The target is an ABM domain-containing protein from Gammaproteobacteria: MPTLPSDSVCSLAPVFAIQPDQVEAFKRLGEAMLQRTQSEPGCLYYGFCYDGATARCREGYRDAQALLAHLDNVGDLLEQAQAIATLERFEVFGAADQLEQLREPLAALNARFFVMAEGFRR

The starting antibody Fv, with its heavy chain (HC) and light chain (LC) each numbered sequentially: VH: QVQLVQSGAEVKKPGSSVKVSCKASGYDLYFGRIHWVRQAPGQGLEWIGVIRPVVDYTAYNQKFKGRATITADKSTSTAYMELSSLRSEDTAVYYCARIIFPLLASPNNHAVWGQGTLVTVSS VL: QIQLTQSPSSLSASVGDRVTITCSASSSVNLYYWYQQKPGKAPKAWIYKASNLASGVPSRFSGSGSGTDYTLTISSLQPEDFATYYCQQSSSDPLTFGGGTKVEIK

Every structure here, and every verdict on whether binding rises, falls or holds, is computed rather than measured.

What would you expect changing HC phenylalanine 101 to histidine to do to binding, if anything?

Prediction: Probably nothing. In CDR-H3, HC Phe101 lies against the target's Gly75, Asp76 and Glu79. Histidine covers much the same patch and hydrogen-bonds to the backbone of Gly75 and Asp76, apparently an even trade. The starting design remains the current lead.

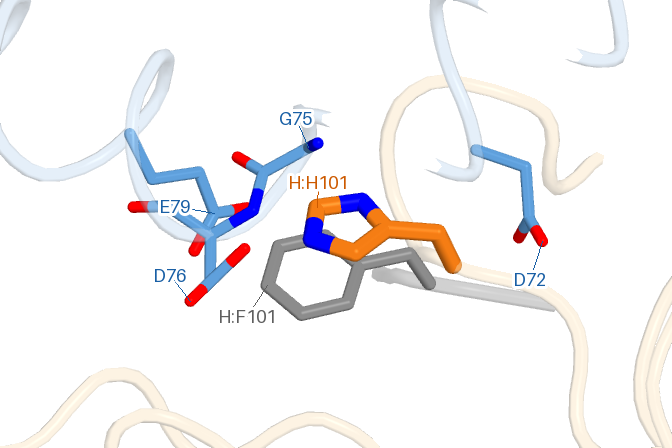
HC phenylalanine 101 (gray) to histidine (orange), with target Asp72, Gly75, Asp76 and Glu79 in blue. In every panel, a dashed line is a polar contact in that particular model; the text counts only contacts that most of the models share.

What does changing HC arginine 33 to lysine do to binding?

Prediction: It weakens binding. HC Arg33, in CDR-H1, forms a salt bridge with target Asp72 and a hydrogen bond to its backbone. The lysine design cannot be placed reliably on the target, which suggests that charge alone does not replace arginine's broad, hydrogen-bonding tip.

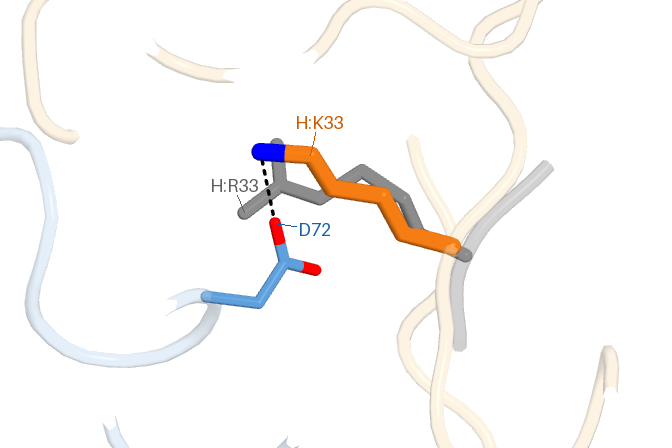
HC arginine 33 to lysine, with target Asp72.

Does changing HC aspartate 28 to asparagine and HC valine 55 to threonine undermine what the current lead does well?

Prediction: No, it builds on it substantially, and this design becomes the current lead. In CDR-H1, HC Asp28 has no stable contact, while asparagine grazes target Gln65. In CDR-H2, threonine meets target Ser39 and Glu40 just as valine does. HC Tyr30 and Phe31 gain packing against target Ala69 and Leu68 respectively, though HC Val54 and Leu104 lose contacts. Shedding a negative charge near an acidic surface may help, as may a hydroxyl beside polar residues, but the two effects cannot be separated.

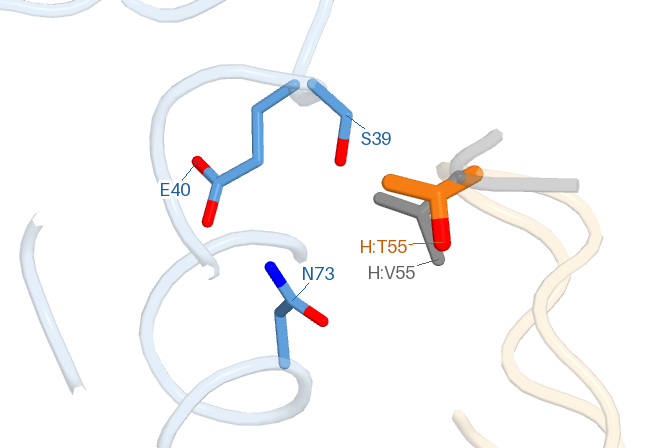
HC valine 55 to threonine, with target Ser39, Glu40 and Asn73.

Is binding impaired by changing HC arginine 33 to lysine and LC tyrosine 32 to glycine?

Prediction: Yes, severely. In the current lead, HC Arg33 forms salt bridges with target Asp72 and Asp76 and bonds to the backbone of Asp72 and Asn73. LC Tyr32, in CDR-L1, only brushes target Glu79. The new design yields no trustworthy pose. Lysine is already unfavorable alone, and losing the tyrosine ring may add to the damage.

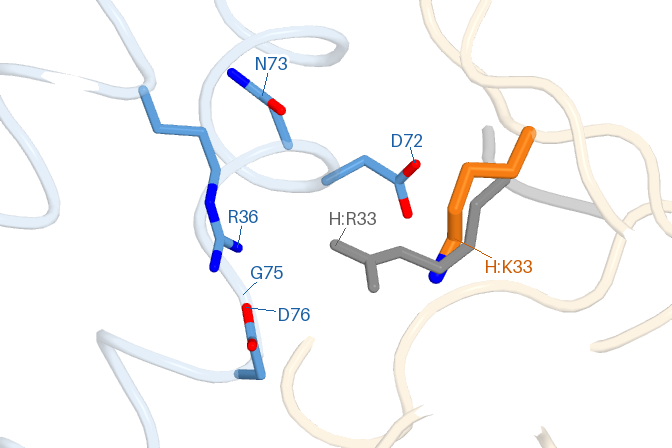
HC arginine 33 to lysine, with target Arg36, Asp72, Asn73 and Asp76.

True or false: changing HC phenylalanine 101 to tryptophan gives looser predicted binding than the current lead has.

Prediction: True, it binds less tightly. The larger ring trades contact with target Glu79 for packing and a backbone hydrogen bond at Asp72. Meanwhile, HC Arg33 loses its bonds to the backbone of target Asp72 and Asn73, so tryptophan seems to compete with it for room.

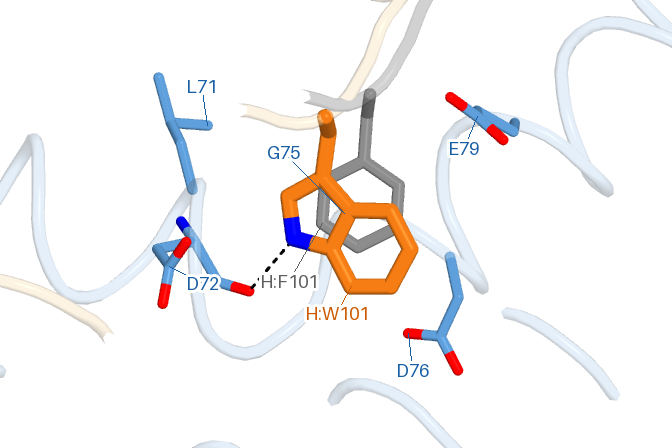
HC phenylalanine 101 to tryptophan, with target Asp72, Gly75, Asp76 and Glu79.

What would you expect from changing HC asparagine 28 to glutamine and LC tyrosine 32 to arginine?

Prediction: Probably much weaker binding. LC Arg32 turns a faint contact with target Glu79 into a salt bridge, while HC Gln28 loses the light touch on target Gln65. HC Arg33 also gives up its salt bridge to target Asp76 and its bond to the Asn73 backbone. The new ion pair may be poor compensation for that disturbed network.

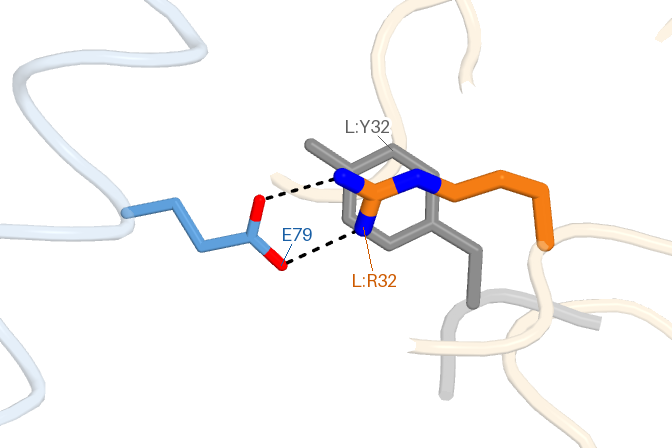
LC tyrosine 32 to arginine, with target Glu79.

What does changing HC phenylalanine 31 to valine and HC isoleucine 100 to valine do to binding?

Prediction: It strengthens binding, and both substitutions join the current lead. In CDR-H1, HC Val31 keeps the contacts with target Gln65 and Leu68 but drops Ala69. HC position 100, in CDR-H3, has no lasting contact either way. Elsewhere, HC Val54 reaches target Glu40, HC Leu104 meets target Leu71, and LC Tyr32 hydrogen-bonds to target Glu79. One or both smaller side chains may let the loops settle better.

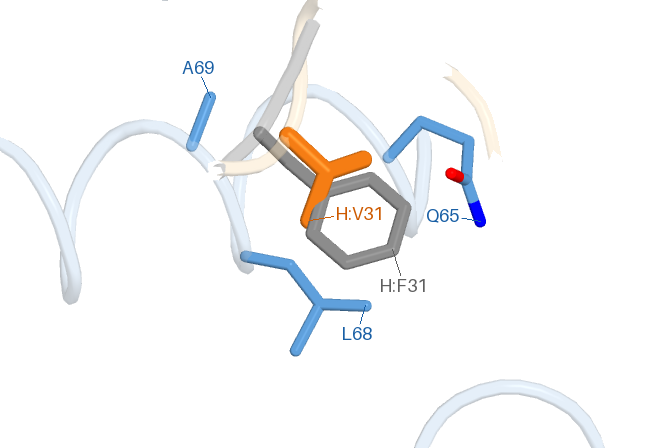
HC phenylalanine 31 to valine, with target Gln65, Leu68 and Ala69.

Does changing HC alanine 105 to isoleucine and HC asparagine 109 to tyrosine undermine the current lead?

Prediction: Yes, badly. The original CDR-H3 residues skim target Ala108 and Pro105 respectively. Isoleucine finds no stable partner, while tyrosine rests against target Leu68 and Pro105. Other contacts appear too, but HC Arg33 loses part of its hold on target Asp72 and its salt bridge to Asp76. The added bulk plausibly shifts the interface at the arginine's expense.

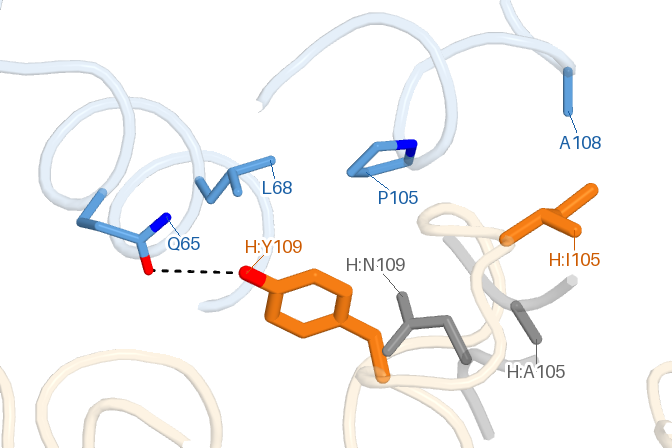
HC asparagine 109 to tyrosine and alanine 105 to isoleucine, with the old binder overlaid on the new pose beside target Gln65, Leu68, Pro105 and Ala108.

Is binding impaired by changing HC phenylalanine 101 to tryptophan, now that HC Val31 and Val100 are in place?

Prediction: Yes, greatly. Tryptophan keeps phenylalanine's contacts with target Asp72, Gly75 and Asp76, adds Glu79, and bonds to the Asp72 backbone. HC Arg33 loses its own bond to that backbone and its salt bridge to target Asp76, again suggesting competition.

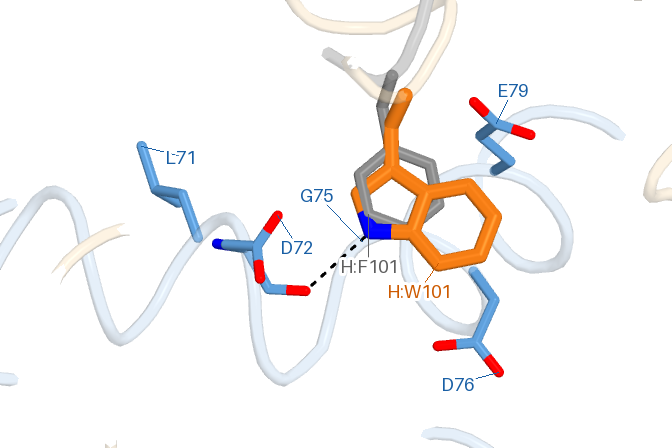
HC phenylalanine 101 to tryptophan, with target Leu71, Asp72, Gly75, Asp76 and Glu79.

True or false: changing HC phenylalanine 101 to glutamine and HC alanine 105 to valine loosens predicted binding.

Prediction: True, by a wide margin. Glutamine only grazes target Asp72, Gly75 and Asp76, where phenylalanine sits snugly. Valine, like alanine, hardly reaches target Ala108, and HC Leu104 loses contact with target Leu109. A flat ring probably suits the helix surface that glycine leaves open, although the valine may share the blame.

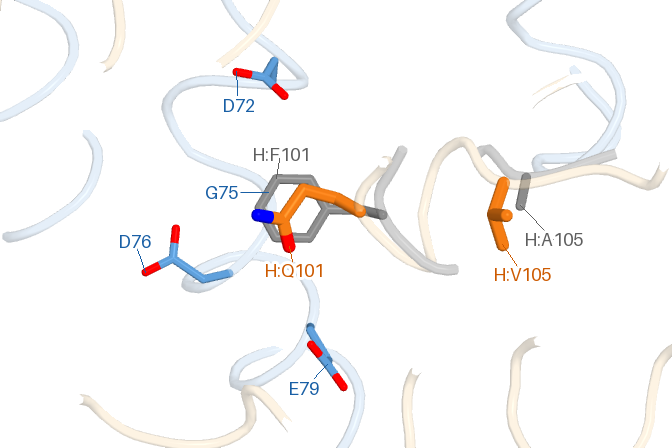
HC phenylalanine 101 to glutamine and alanine 105 to valine, with target Asp72, Gly75, Asp76 and Glu79.

How would you expect binding to respond to changing HC tyrosine 30 to tryptophan and HC glycine 32 to leucine?

Prediction: It probably weakens. In CDR-H1, HC Tyr30 nestles against target Pro41, Ala66 and Ala69, whereas tryptophan merely brushes Ala69. Leucine makes fuller contact with target Asp72 than glycine does, but HC Val54 parts from target Glu40. The lost packing seems to outweigh the gain.

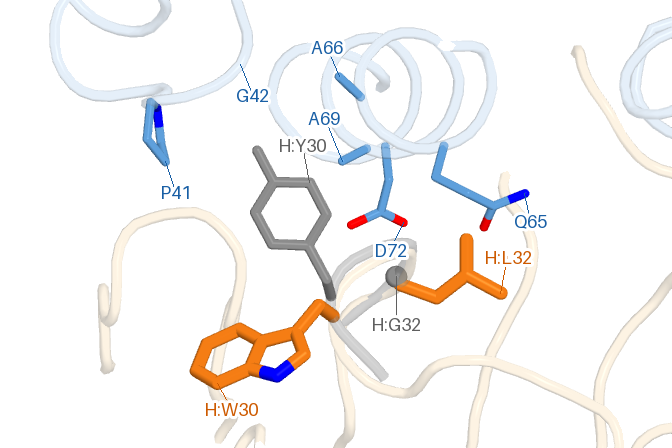
HC tyrosine 30 to tryptophan and glycine 32 to leucine, with target Pro41, Ala66, Ala69 and Asp72.

What does changing HC alanine 105 to valine and HC asparagine 108 to aspartate do to binding?

Prediction: It weakens binding sharply. Valine again adds nothing at target Ala108, and aspartate loses asparagine's slight contact with target Glu104, perhaps through charge repulsion. LC Asn30 gains a hydrogen bond to target Glu79, but HC Arg33 loses its salt bridge to target Asp76, and HC Arg52 its hydrogen bond to target Asn73. Either CDR-H3 substitution could be responsible.

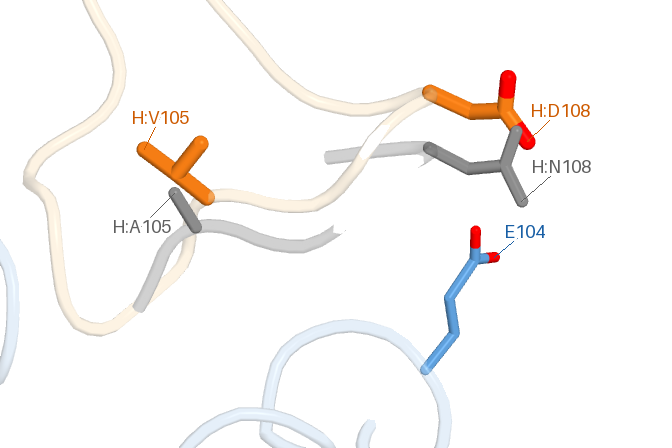
HC alanine 105 to valine and asparagine 108 to aspartate, with target Glu104.

Does changing HC leucine 103 to phenylalanine undermine what the current lead does well?

Prediction: No, it builds on it, and the substitution is kept. In CDR-H3, HC Leu103 contacts target Leu78, Glu79 and Leu109. Phenylalanine retains these, extends to Gly75 and Gln82, and hydrogen-bonds to Glu79 through its own backbone. LC Ser92 gains contact with target Asp76, while LC Tyr32 loses its packing against target Glu79. The ring likely fills this partly hydrophobic patch more completely.

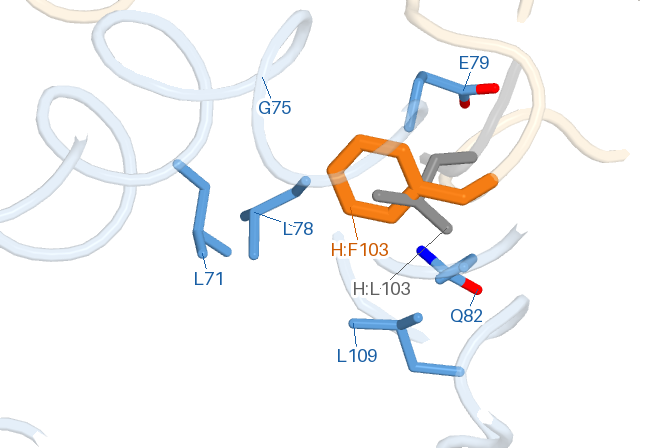
HC leucine 103 to phenylalanine, with target Gly75, Leu78, Glu79, Gln82 and Leu109.

Is binding impaired by changing HC arginine 52 to aspartate and HC proline 102 to histidine?

Prediction: Yes, heavily. HC Arg52, in CDR-H2, hydrogen-bonds to target Asn73 and lies against target Arg36 despite their like charges. HC Pro102, in CDR-H3, rests on target Glu79. Aspartate might seem a natural partner for Arg36, but it is short and adds negative charge near an acidic helix. With no dependable pose for this design, the cause stays uncertain.

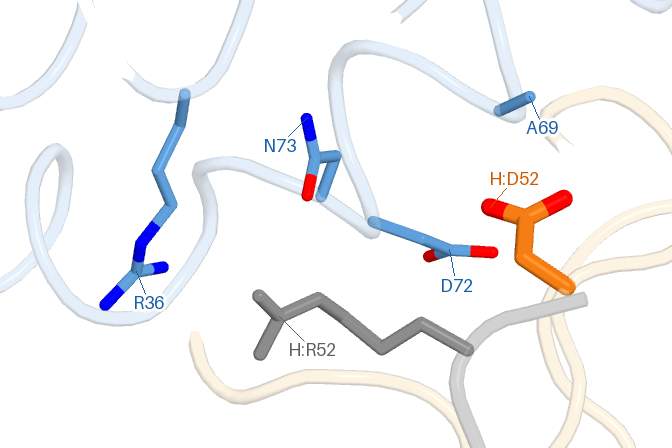
HC arginine 52 to aspartate, with target Arg36, Ala69, Asp72 and Asn73.

True or false: changing HC proline 102 to threonine gives looser predicted binding than the current lead has.

Prediction: False; binding is roughly equal. Threonine replaces proline's packing against target Glu79 with a hydrogen bond. LC Tyr32 regains contact with that glutamate, while HC Phe103 loses its backbone bond to it. The changes appear to cancel, and the current lead keeps its proline.

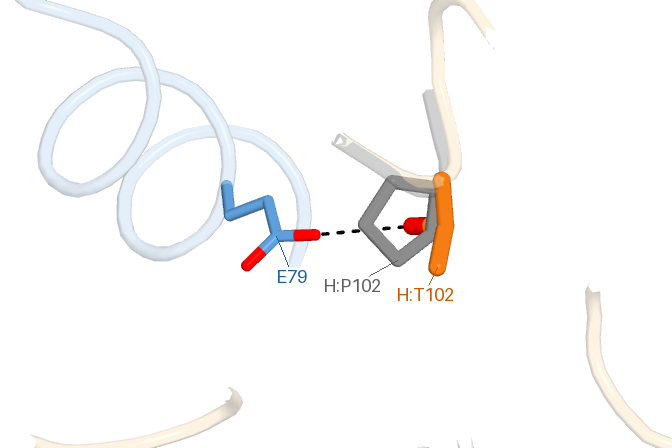
HC proline 102 to threonine, with target Glu79.

The best design overall carries five HC substitutions: aspartate 28 to asparagine, phenylalanine 31 to valine, valine 55 to threonine, isoleucine 100 to valine and leucine 103 to phenylalanine. Its interface is modelled with confidence, and it is predicted to bind far better than the starting design.

Its sequence is: VH: QVQLVQSGAEVKKPGSSVKVSCKASGYNLYVGRIHWVRQAPGQGLEWIGVIRPVTDYTAYNQKFKGRATITADKSTSTAYMELSSLRSEDTAVYYCARIVFPFLASPNNHAVWGQGTLVTVSS VL: QIQLTQSPSSLSASVGDRVTITCSASSSVNLYYWYQQKPGKAPKAWIYKASNLASGVPSRFSGSGSGTDYTLTISSLQPEDFATYYCQQSSSDPLTFGGGTKVEIK

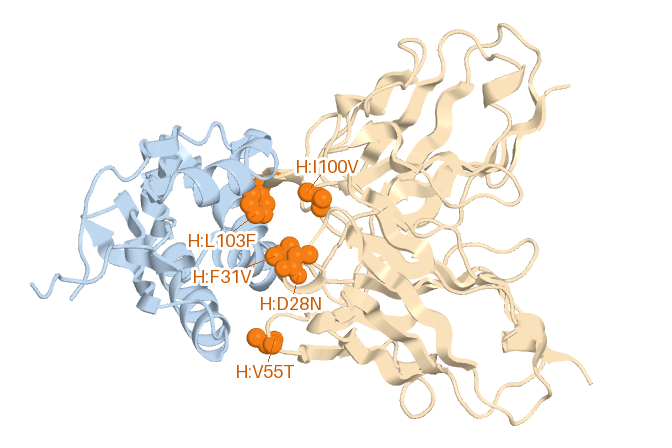
The whole final complex, with the target pale blue, the binder pale orange and the substituted side chains as orange spheres.

So what does this target want from a binder? The predictions favor arginine at HC 33, engaging target Asp72, Asn73 and Asp76. They also favor a modest ring at HC 101 over target Gly75, either phenylalanine or histidine, and phenylalanine at HC 103 against target Leu78 and Leu109. HC 102 accepts proline or threonine. Evidence from paired substitutions alone supports HC Asn28 with Thr55, HC Val31 with Val100, and keeping HC Tyr30 and Arg52.

The predictions disfavor lysine at HC 33, tryptophan at HC 101 and every tested pair that enlarges HC Ala105. Above all, they warn against gaining a contact at the expense of HC Arg33: every design that loses its salt bridge to target Asp76 is predicted to bind much more weakly, whatever it gains elsewhere.